# Mutations in a minibinder against a RelE/StbE family toxin

The target was a bacterial mRNA interferase toxin of the RelE/StbE family, from a type II toxin-antitoxin system.

Target sequence: MKKTIRIIPHKNFTKQLSKQSPKVRTKAQERLHIFMQDPFNRTLNNHALTGKWDGHRSINISGDIRAIYKHSDNNIAIFIAIGSHSSLYR

Starting sequence of the 78-residue minibinder: MLKPIVIKKASPKVQKLFLELRDLQDKFALSSFDLFDLIKQYEKIVKAAIKELGIDENLVMPQQGDDGNVYYYLEPPQ

Here is the predicted structure of the unmutated complex.
Amino acid sequence: MKKTIRIIPHKNFTKQLSKQSPKVRTKAQERLHIFMQDPFNRTLNNHALTGKWDGHRSINISGDIRAIYKHSDNNIAIFIAIGSHSSLYR
Amino acid sequence: MLKPIVIKKASPKVQKLFLELRDLQDKFALSSFDLFDLIKQYEKIVKAAIKELGIDENLVMPQQGDDGNVYYYLEPPQ
């Protein structure tokens, strides 16, 4: 691919990210870097969501921590949320 | 998927901030650039947009249009 995917952090994503441990924040940076190069890299486990998050996708960050995004026009991914599986599905 | 509704063309100040964000995104994609620098730049854009439009930041999504200019788009509520 000649184009990389650009990311836009939603306010909710940035708030939730700031509450994560330094280890999780570092992993999020690493995973988003991978995502921008290849959003379907095997380590990301990128998959579509249903139910509450219908129309959104998930990538793995660290342990049970996931980042939720939606794809927008113009090769943009809007990151909406980050957190544990239980916190994202409350 | 719903199409975004164009609200308004962004001011030259906001267009400059957005182009700087694009440059940071490109550098981040190619190197180990700090994610929080991207977040800080996006927050500057949102803060400036709220000041220009006077509306809730959750309803505004600045994007570059096909003509290269930056426009404010209405983001659907969650």

All structures and binding effects described here were predicted by computation, and none was measured.

1. The double mutation Leu21Phe/Asp66Lys in the binder was predicted to strengthen binding relative to the starting design. In the binder's first helix, Leu21 had made no consistent contact, whereas Phe21 just reached target Ile7, Ile8 and Pro9. In a binder loop, Asp66 had grazed target Asn74, and Lys66 lay against target Asp73. A larger hydrophobic group near a nonpolar strand and a positive charge near an aspartate were both plausible benefits. However, the pose also shifted, drawing binder Phe28 away from target Gln29, Leu32 and His33, and neither mutation could be credited alone. Both were carried forward.

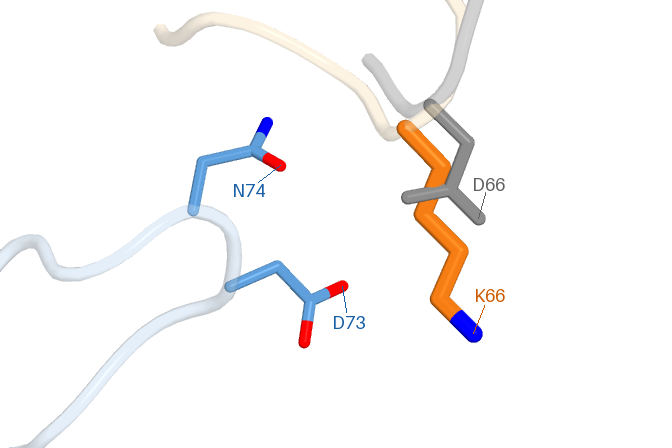
Asp66Lys beside target Asp73 and Asn74, with the earlier binder superimposed on the new pose, the old side chain in gray, the new one in orange and target residues in blue. Throughout, dashed lines are the polar contacts of just the one model drawn; the text follows the consensus of the predictions, so the two can differ.

2. Leu30Lys was predicted to render the binder less potent at binding the target than the best design so far. Neither side chain at this first-helix position touched the target consistently, so direct contacts did not explain the loss. Nearby, binder Gln25 left target Met36 and binder Ala29 lost a backbone hydrogen bond to target His33, although other contacts formed. The effect may have been indirect, and the mutation was dropped.

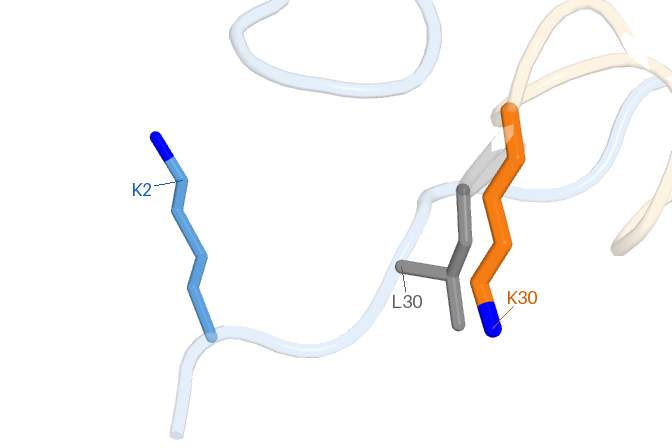
Leu30Lys, shown with target Lys2.

3. The binder with Phe33Leu/Met61Leu roughly matched the best design so far in predicted binding. Binder Phe33, in a loop, had covered Gln29, Leu32, His33 and Met36 on a target helix, while Leu33 made no lasting contact. Binder Phe28 moved back onto much of that surface and may have compensated. In the binder's second strand, Met61 had rested on target Ile78, whereas Leu61 only brushed target Ile8 and Ile78. Neither mutation was kept.

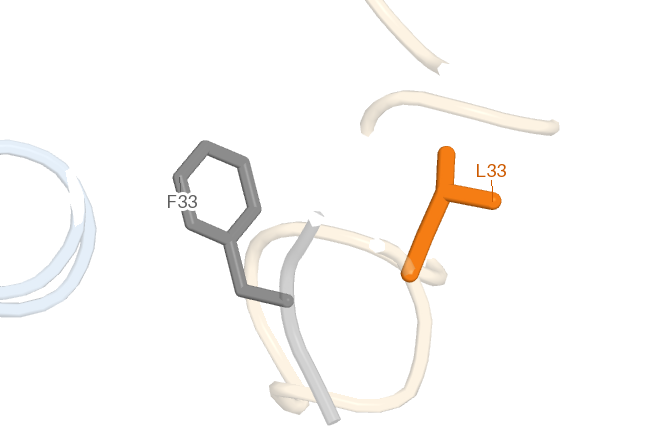
Phe33Leu, with the earlier binder superimposed on the new pose and no target residue near enough to be drawn.

4. Introduced into the best design so far, Ser31Ala produced a loss in computed binding. Binder Ser31 had made only light contact with target His33, and the mutant could not be placed reliably on the target, leaving its contacts unknown. A serine hydroxyl can stabilize a turn, so its removal may have unsettled the loop between the binder's helices, but this remained conjecture. Serine was retained.

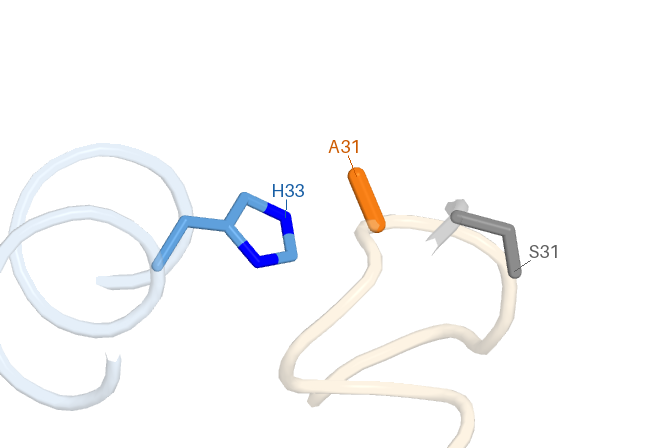
Ser31Ala, shown with target His33.

5. The modelled grip of the Gln25Arg/Ala29Ile variant on the target loosened greatly. In the binder's first helix, Gln25 had lain against target Arg6, Ile7 and Met36 and hydrogen-bonded to the backbone of that isoleucine. Binder Ala29 had formed backbone hydrogen bonds with target His33 and Gln37. No dependable pose emerged for the mutant. Arginine may have disrupted the glutamine's hydrogen bond while bringing positive charge near target Arg6, and β-branched isoleucine may have suited the helix poorly. These possibilities could not be separated, and both mutations were discarded.

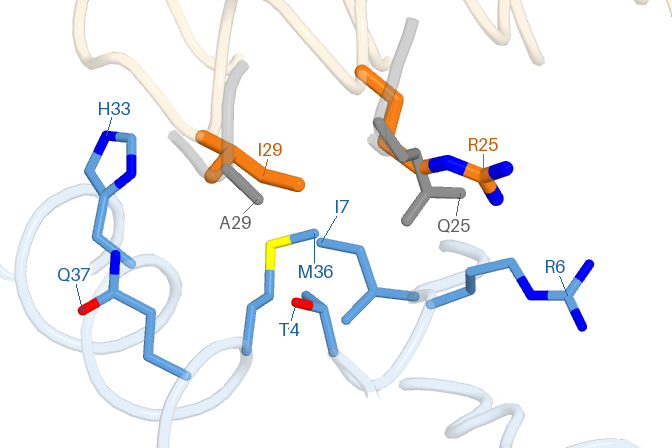
Gln25Arg/Ala29Ile, shown with target Thr4, Arg6, Ile7, His33, Met36 and Gln37.

6. In terms of predicted binding, Tyr42Met/Asn58Gln was a step backward from the best design so far. Tyr42, in the binder's second helix, had covered target Ile8 and Pro9, and Asn58, in a binder loop, had touched target Lys11. The mutant's placement was too uncertain to assign contacts. Aromatic rings often stack well against proline, so losing the ring was a possible cause, though the loop mutation could also have contributed. The pair was not carried forward.

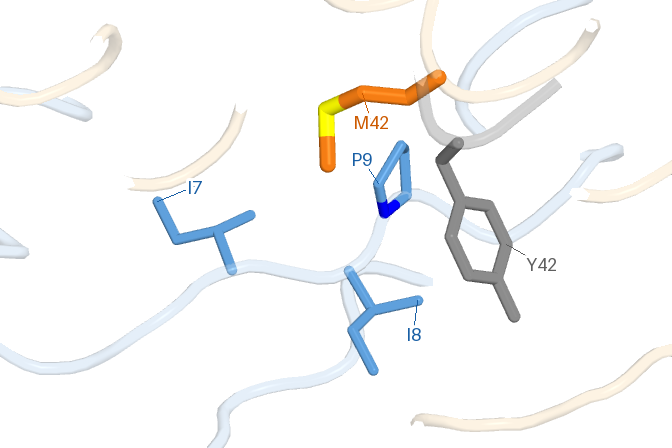
Tyr42Met, shown with target Ile7, Ile8 and Pro9.

7. The first-helix mutations Phe21Ile/Leu30Gly in the binder left predicted binding about as it was. Ile21 gave up the phenylalanine's faint contact with target Ile7, Ile8 and Pro9, while Gly30 came just within reach of target Gln37. Unless opposing effects cancelled, neither original side chain appeared to contribute much in this pose. The best design so far was unchanged.

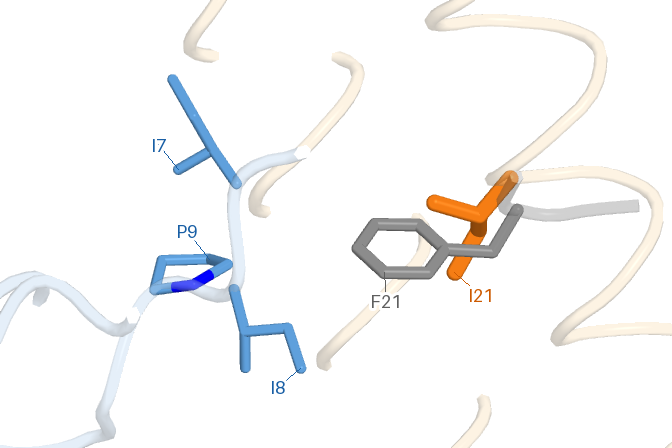
Phe21Ile, shown with target Ile7, Ile8 and Pro9.

8. Gln63Lys was predicted to leave the binder about as potent at binding as the best design so far. In the binder's second strand, Gln63 had leaned on target Ile8 and hydrogen-bonded to target Ser72. Lysine preserved the nonpolar contact but lost the hydrogen bond, suggesting that this bond was dispensable. The mutation was not adopted.

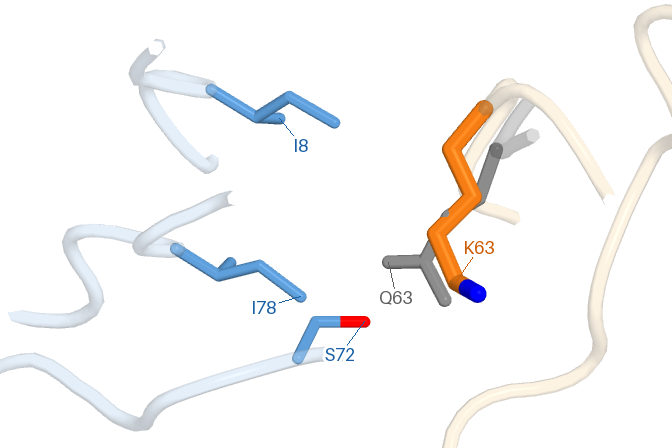
Gln63Lys, shown with target Ile8, Ser72 and Ile78.

9. The binder with Lys66Ala was about level with the best design so far in computed binding. The loop lysine's contact with target Asp73 gave way to a glancing contact with target Asn74. This implied that a positive charge here mattered little, and that the gain in design 1 had come from removing the aspartate, introducing binder Phe21 or shifting the pose. Lysine stayed in place.

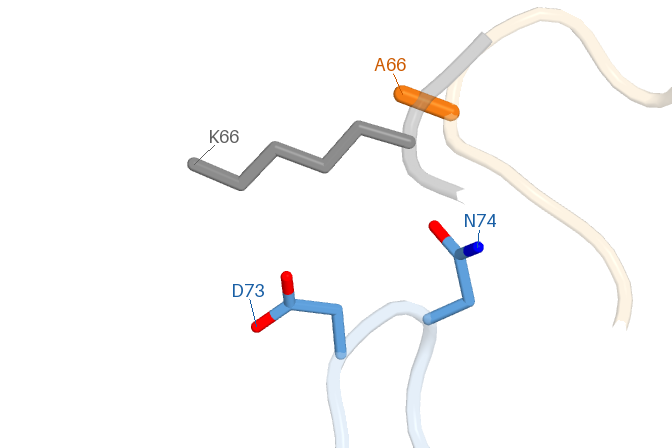
Lys66Ala, shown with target Asp73 and Asn74.

10. Introduced into the best design so far, Gln64His produced essentially no net change in predicted binding. Gln64, in the binder's second strand, had skimmed target Asn74, and histidine added only a similarly light touch on target Ile76. A hydrogen bond also appeared between binder Ser31 and target His33, without evident benefit. The mutated side chain seemed peripheral to the interface, and glutamine was retained.

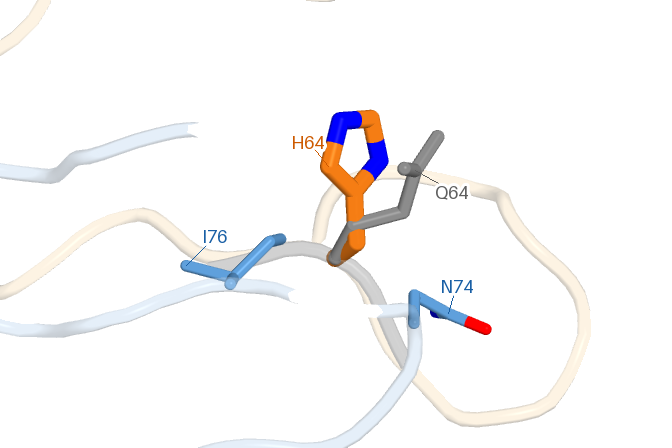
Gln64His, shown with target Asn74 and Ile76.

11. The modelled grip of the Tyr42Trp variant neither tightened nor loosened appreciably. Tryptophan covered target Ile8 and Pro9 as tyrosine had, while binder Glu75 lost contact with target His10. Together with design 6, this was consistent with a preference for an aromatic ring at this second-helix position, with no advantage in a larger one. Tyrosine was kept.

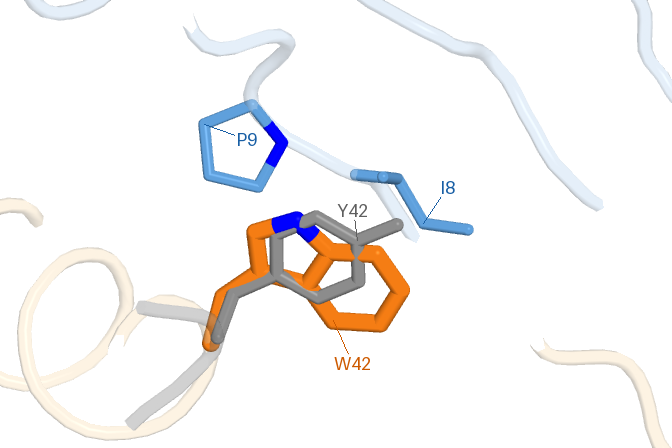
Tyr42Trp, shown with target Ile8 and Pro9.

12. In terms of predicted binding, Arg22Asp was an improvement over the best design so far. Arg22, in the binder's first helix, had pressed against target Arg6, holding like charges close together. Aspartate instead formed salt bridges with target Lys3 and Arg6, along with a backbone hydrogen bond to the latter. Binder Phe28 also settled onto target Ile7, Gln29 and Leu32. Because the mutation was made alone, the gain belonged to it, most likely through the replacement of repulsion with attraction. It was carried forward.

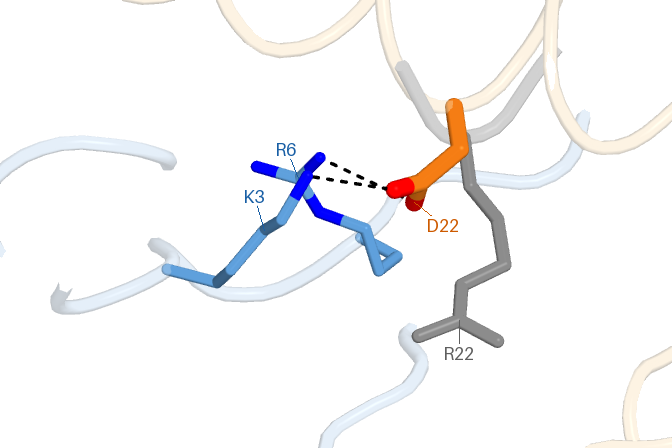
Arg22Asp, shown with target Lys3 and Arg6.

13. The binder with Phe28Ala/Ala29Leu was predicted to outbind the best design so far. Near the end of the binder's first helix, Phe28 had spanned target Ile7, Gln29, Leu32, His33 and Met36. Ala28 kept the contact with target Met36 and a backbone hydrogen bond to target His33, and took over the bond to target Gln37 from binder position 29. Leu29 rested on target Thr4, whereas the alanine had touched target Met36. Elsewhere, binder Phe21 closed onto target Pro9, and the backbone of binder Phe33 bonded to target Gln29. Moving bulk along the helix may have seated the binder better, although the individual contributions were unresolved. Both mutations were kept.

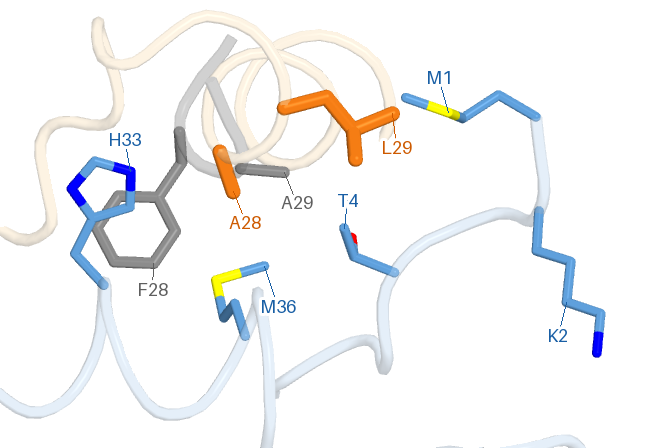
Phe28Ala/Ala29Leu beside target Met1, Lys2, Thr4, His33 and Met36, with the earlier binder superimposed on the new pose.

14. Introduced into the best design so far, Ala28Phe/Phe33Leu produced a loss in predicted binding. The restored binder Phe28 again covered target Gln29, Leu32, His33 and Met36. Binder Leu33 only grazed target Gln29, losing the phenylalanine's backbone bond to that residue and its packing against target His33 and Met36. Binder Phe21 also withdrew from target Ile8 and Pro9. The target helix therefore seemed better served by a ring from binder position 33 than from position 28, and the pair was rejected.

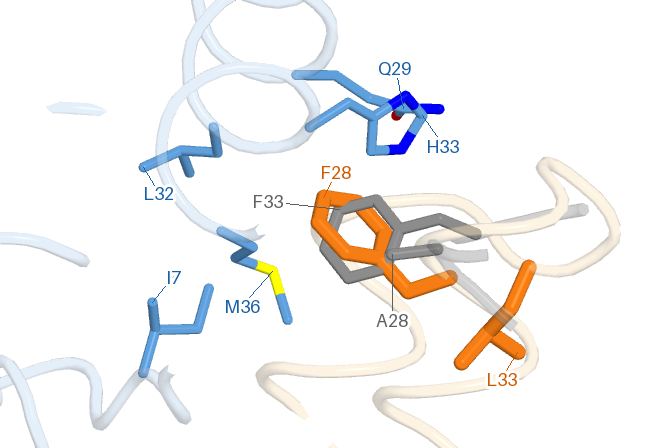
Ala28Phe/Phe33Leu beside target Ile7, Gln29, Leu32, His33 and Met36, with the earlier binder superimposed on the new pose.

15. The computed grip of the Asp22Arg/Phe33Leu variant on the target loosened. Binder Arg22 gave up the aspartate's salt bridges with target Lys3 and Arg6 and again placed like charges together. Binder Leu33 this time lay against target Gln29, Leu32, His33 and Met36, covering the surface that phenylalanine had occupied. Given design 12, the charge reversal was the likelier cause, though a cost from leucine was not excluded. Neither mutation was retained.

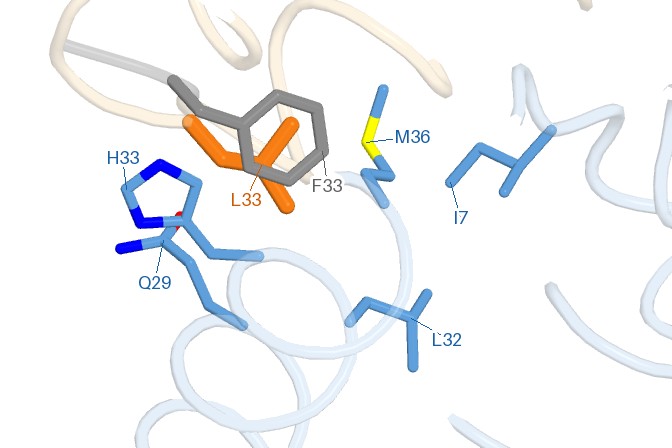
Phe33Leu, shown with target Ile7, Gln29, Leu32, His33 and Met36.

16. In terms of predicted binding, Gln63Leu/Glu75Trp was an advance on the best design so far. Binder Leu63 kept the contact with target Ile8, exchanged target Ile76 for Ile78 and lost the hydrogen bond to target Ser72, which had already appeared dispensable. In a binder loop, Trp75 preserved the glutamate's hydrogen bonding and packing with target His10 and extended onto target Ile78. Both mutations thus brought nonpolar surface to the isoleucines of the target's strands, which probably explained their joint benefit. Both were carried forward.

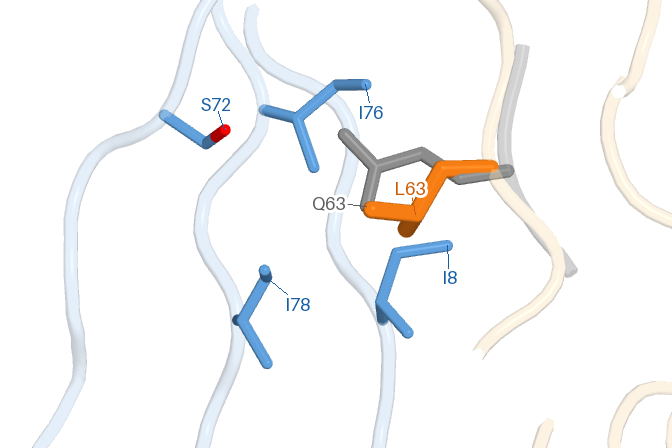
Gln63Leu, shown with target Ile8, Ser72, Ile76 and Ile78.

17. The second-helix mutations Leu35Trp/Leu38Tyr in the binder were predicted to weaken binding severely. Leu35 had fitted against target Ala28, Gln29 and Leu32, whereas tryptophan left the alanine and additionally reached target Ile7, Pro9, Phe13 and Leu17. Binder Tyr38 kept the leucine's contact with target Ile7 and added a hydrogen bond to its backbone. Despite these additions, binder Phe21 lost its hold on target Pro9, as did binder Phe36 on target Leu17. The larger rings may have overfilled the interface and displaced their neighbours, though neither was tested alone. Both were discarded.

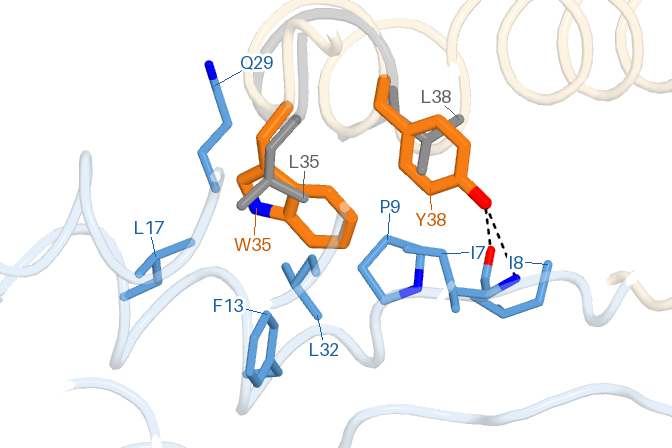
Leu35Trp/Leu38Tyr, shown with target Ile7, Ile8, Pro9, Phe13, Leu17, Gln29 and Leu32.

Design 16 was the best overall, with a confidently modelled interface and far better predicted binding than the starting design. It carried Leu21Phe/Arg22Asp/Phe28Ala/Ala29Leu/Gln63Leu/Asp66Lys/Glu75Trp.

Final sequence: MLKPIVIKKASPKVQKLFLEFDDLQDKALLSSFDLFDLIKQYEKIVKAAIKELGIDENLVMPLQGKDGNVYYYLWPPQ

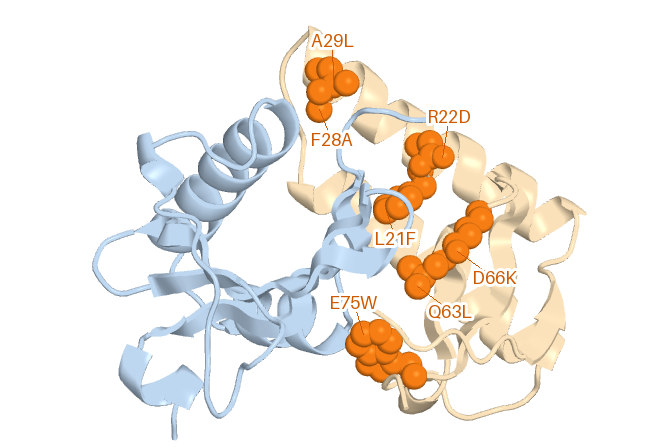
The whole final complex, with the target in pale blue, the binder in pale orange and the side chains that differ from the start as orange spheres.

Taken together, the predictions favored hydrophobic coverage of target Ile8, Pro9, His10 and Ile78, supplied by binder Phe18, Phe21, Met61, Leu63, Trp75 and an aromatic residue at position 42. Near target Lys3 and Arg6 they favored acidic side chains. Binder Asp26 formed a salt bridge with target Arg6, and aspartate was preferred to arginine at binder position 22, although its own salt bridges did not persist in the final model. Binder Glu57 similarly paired with target Lys11, while binder Gln25 hydrogen-bonded to the backbone of target Ile7.

Around the target helix bearing Gln29 to Met36, the favored binder combined a small Ala28 with Leu29, Ser31 and Phe33. Its second helix presented nonpolar Leu35, Phe36, Leu38 and Ile39. The predictions argued against arginine at binder position 22, lysine at 30 and alanine at 31, and against the pairs Tyr42Met/Asn58Gln and Ala28Phe/Phe33Leu. They argued most strongly against Gln25Arg/Ala29Ile and against placing large aromatic residues at binder positions 35 and 38 together, even though those rings reached more of the target.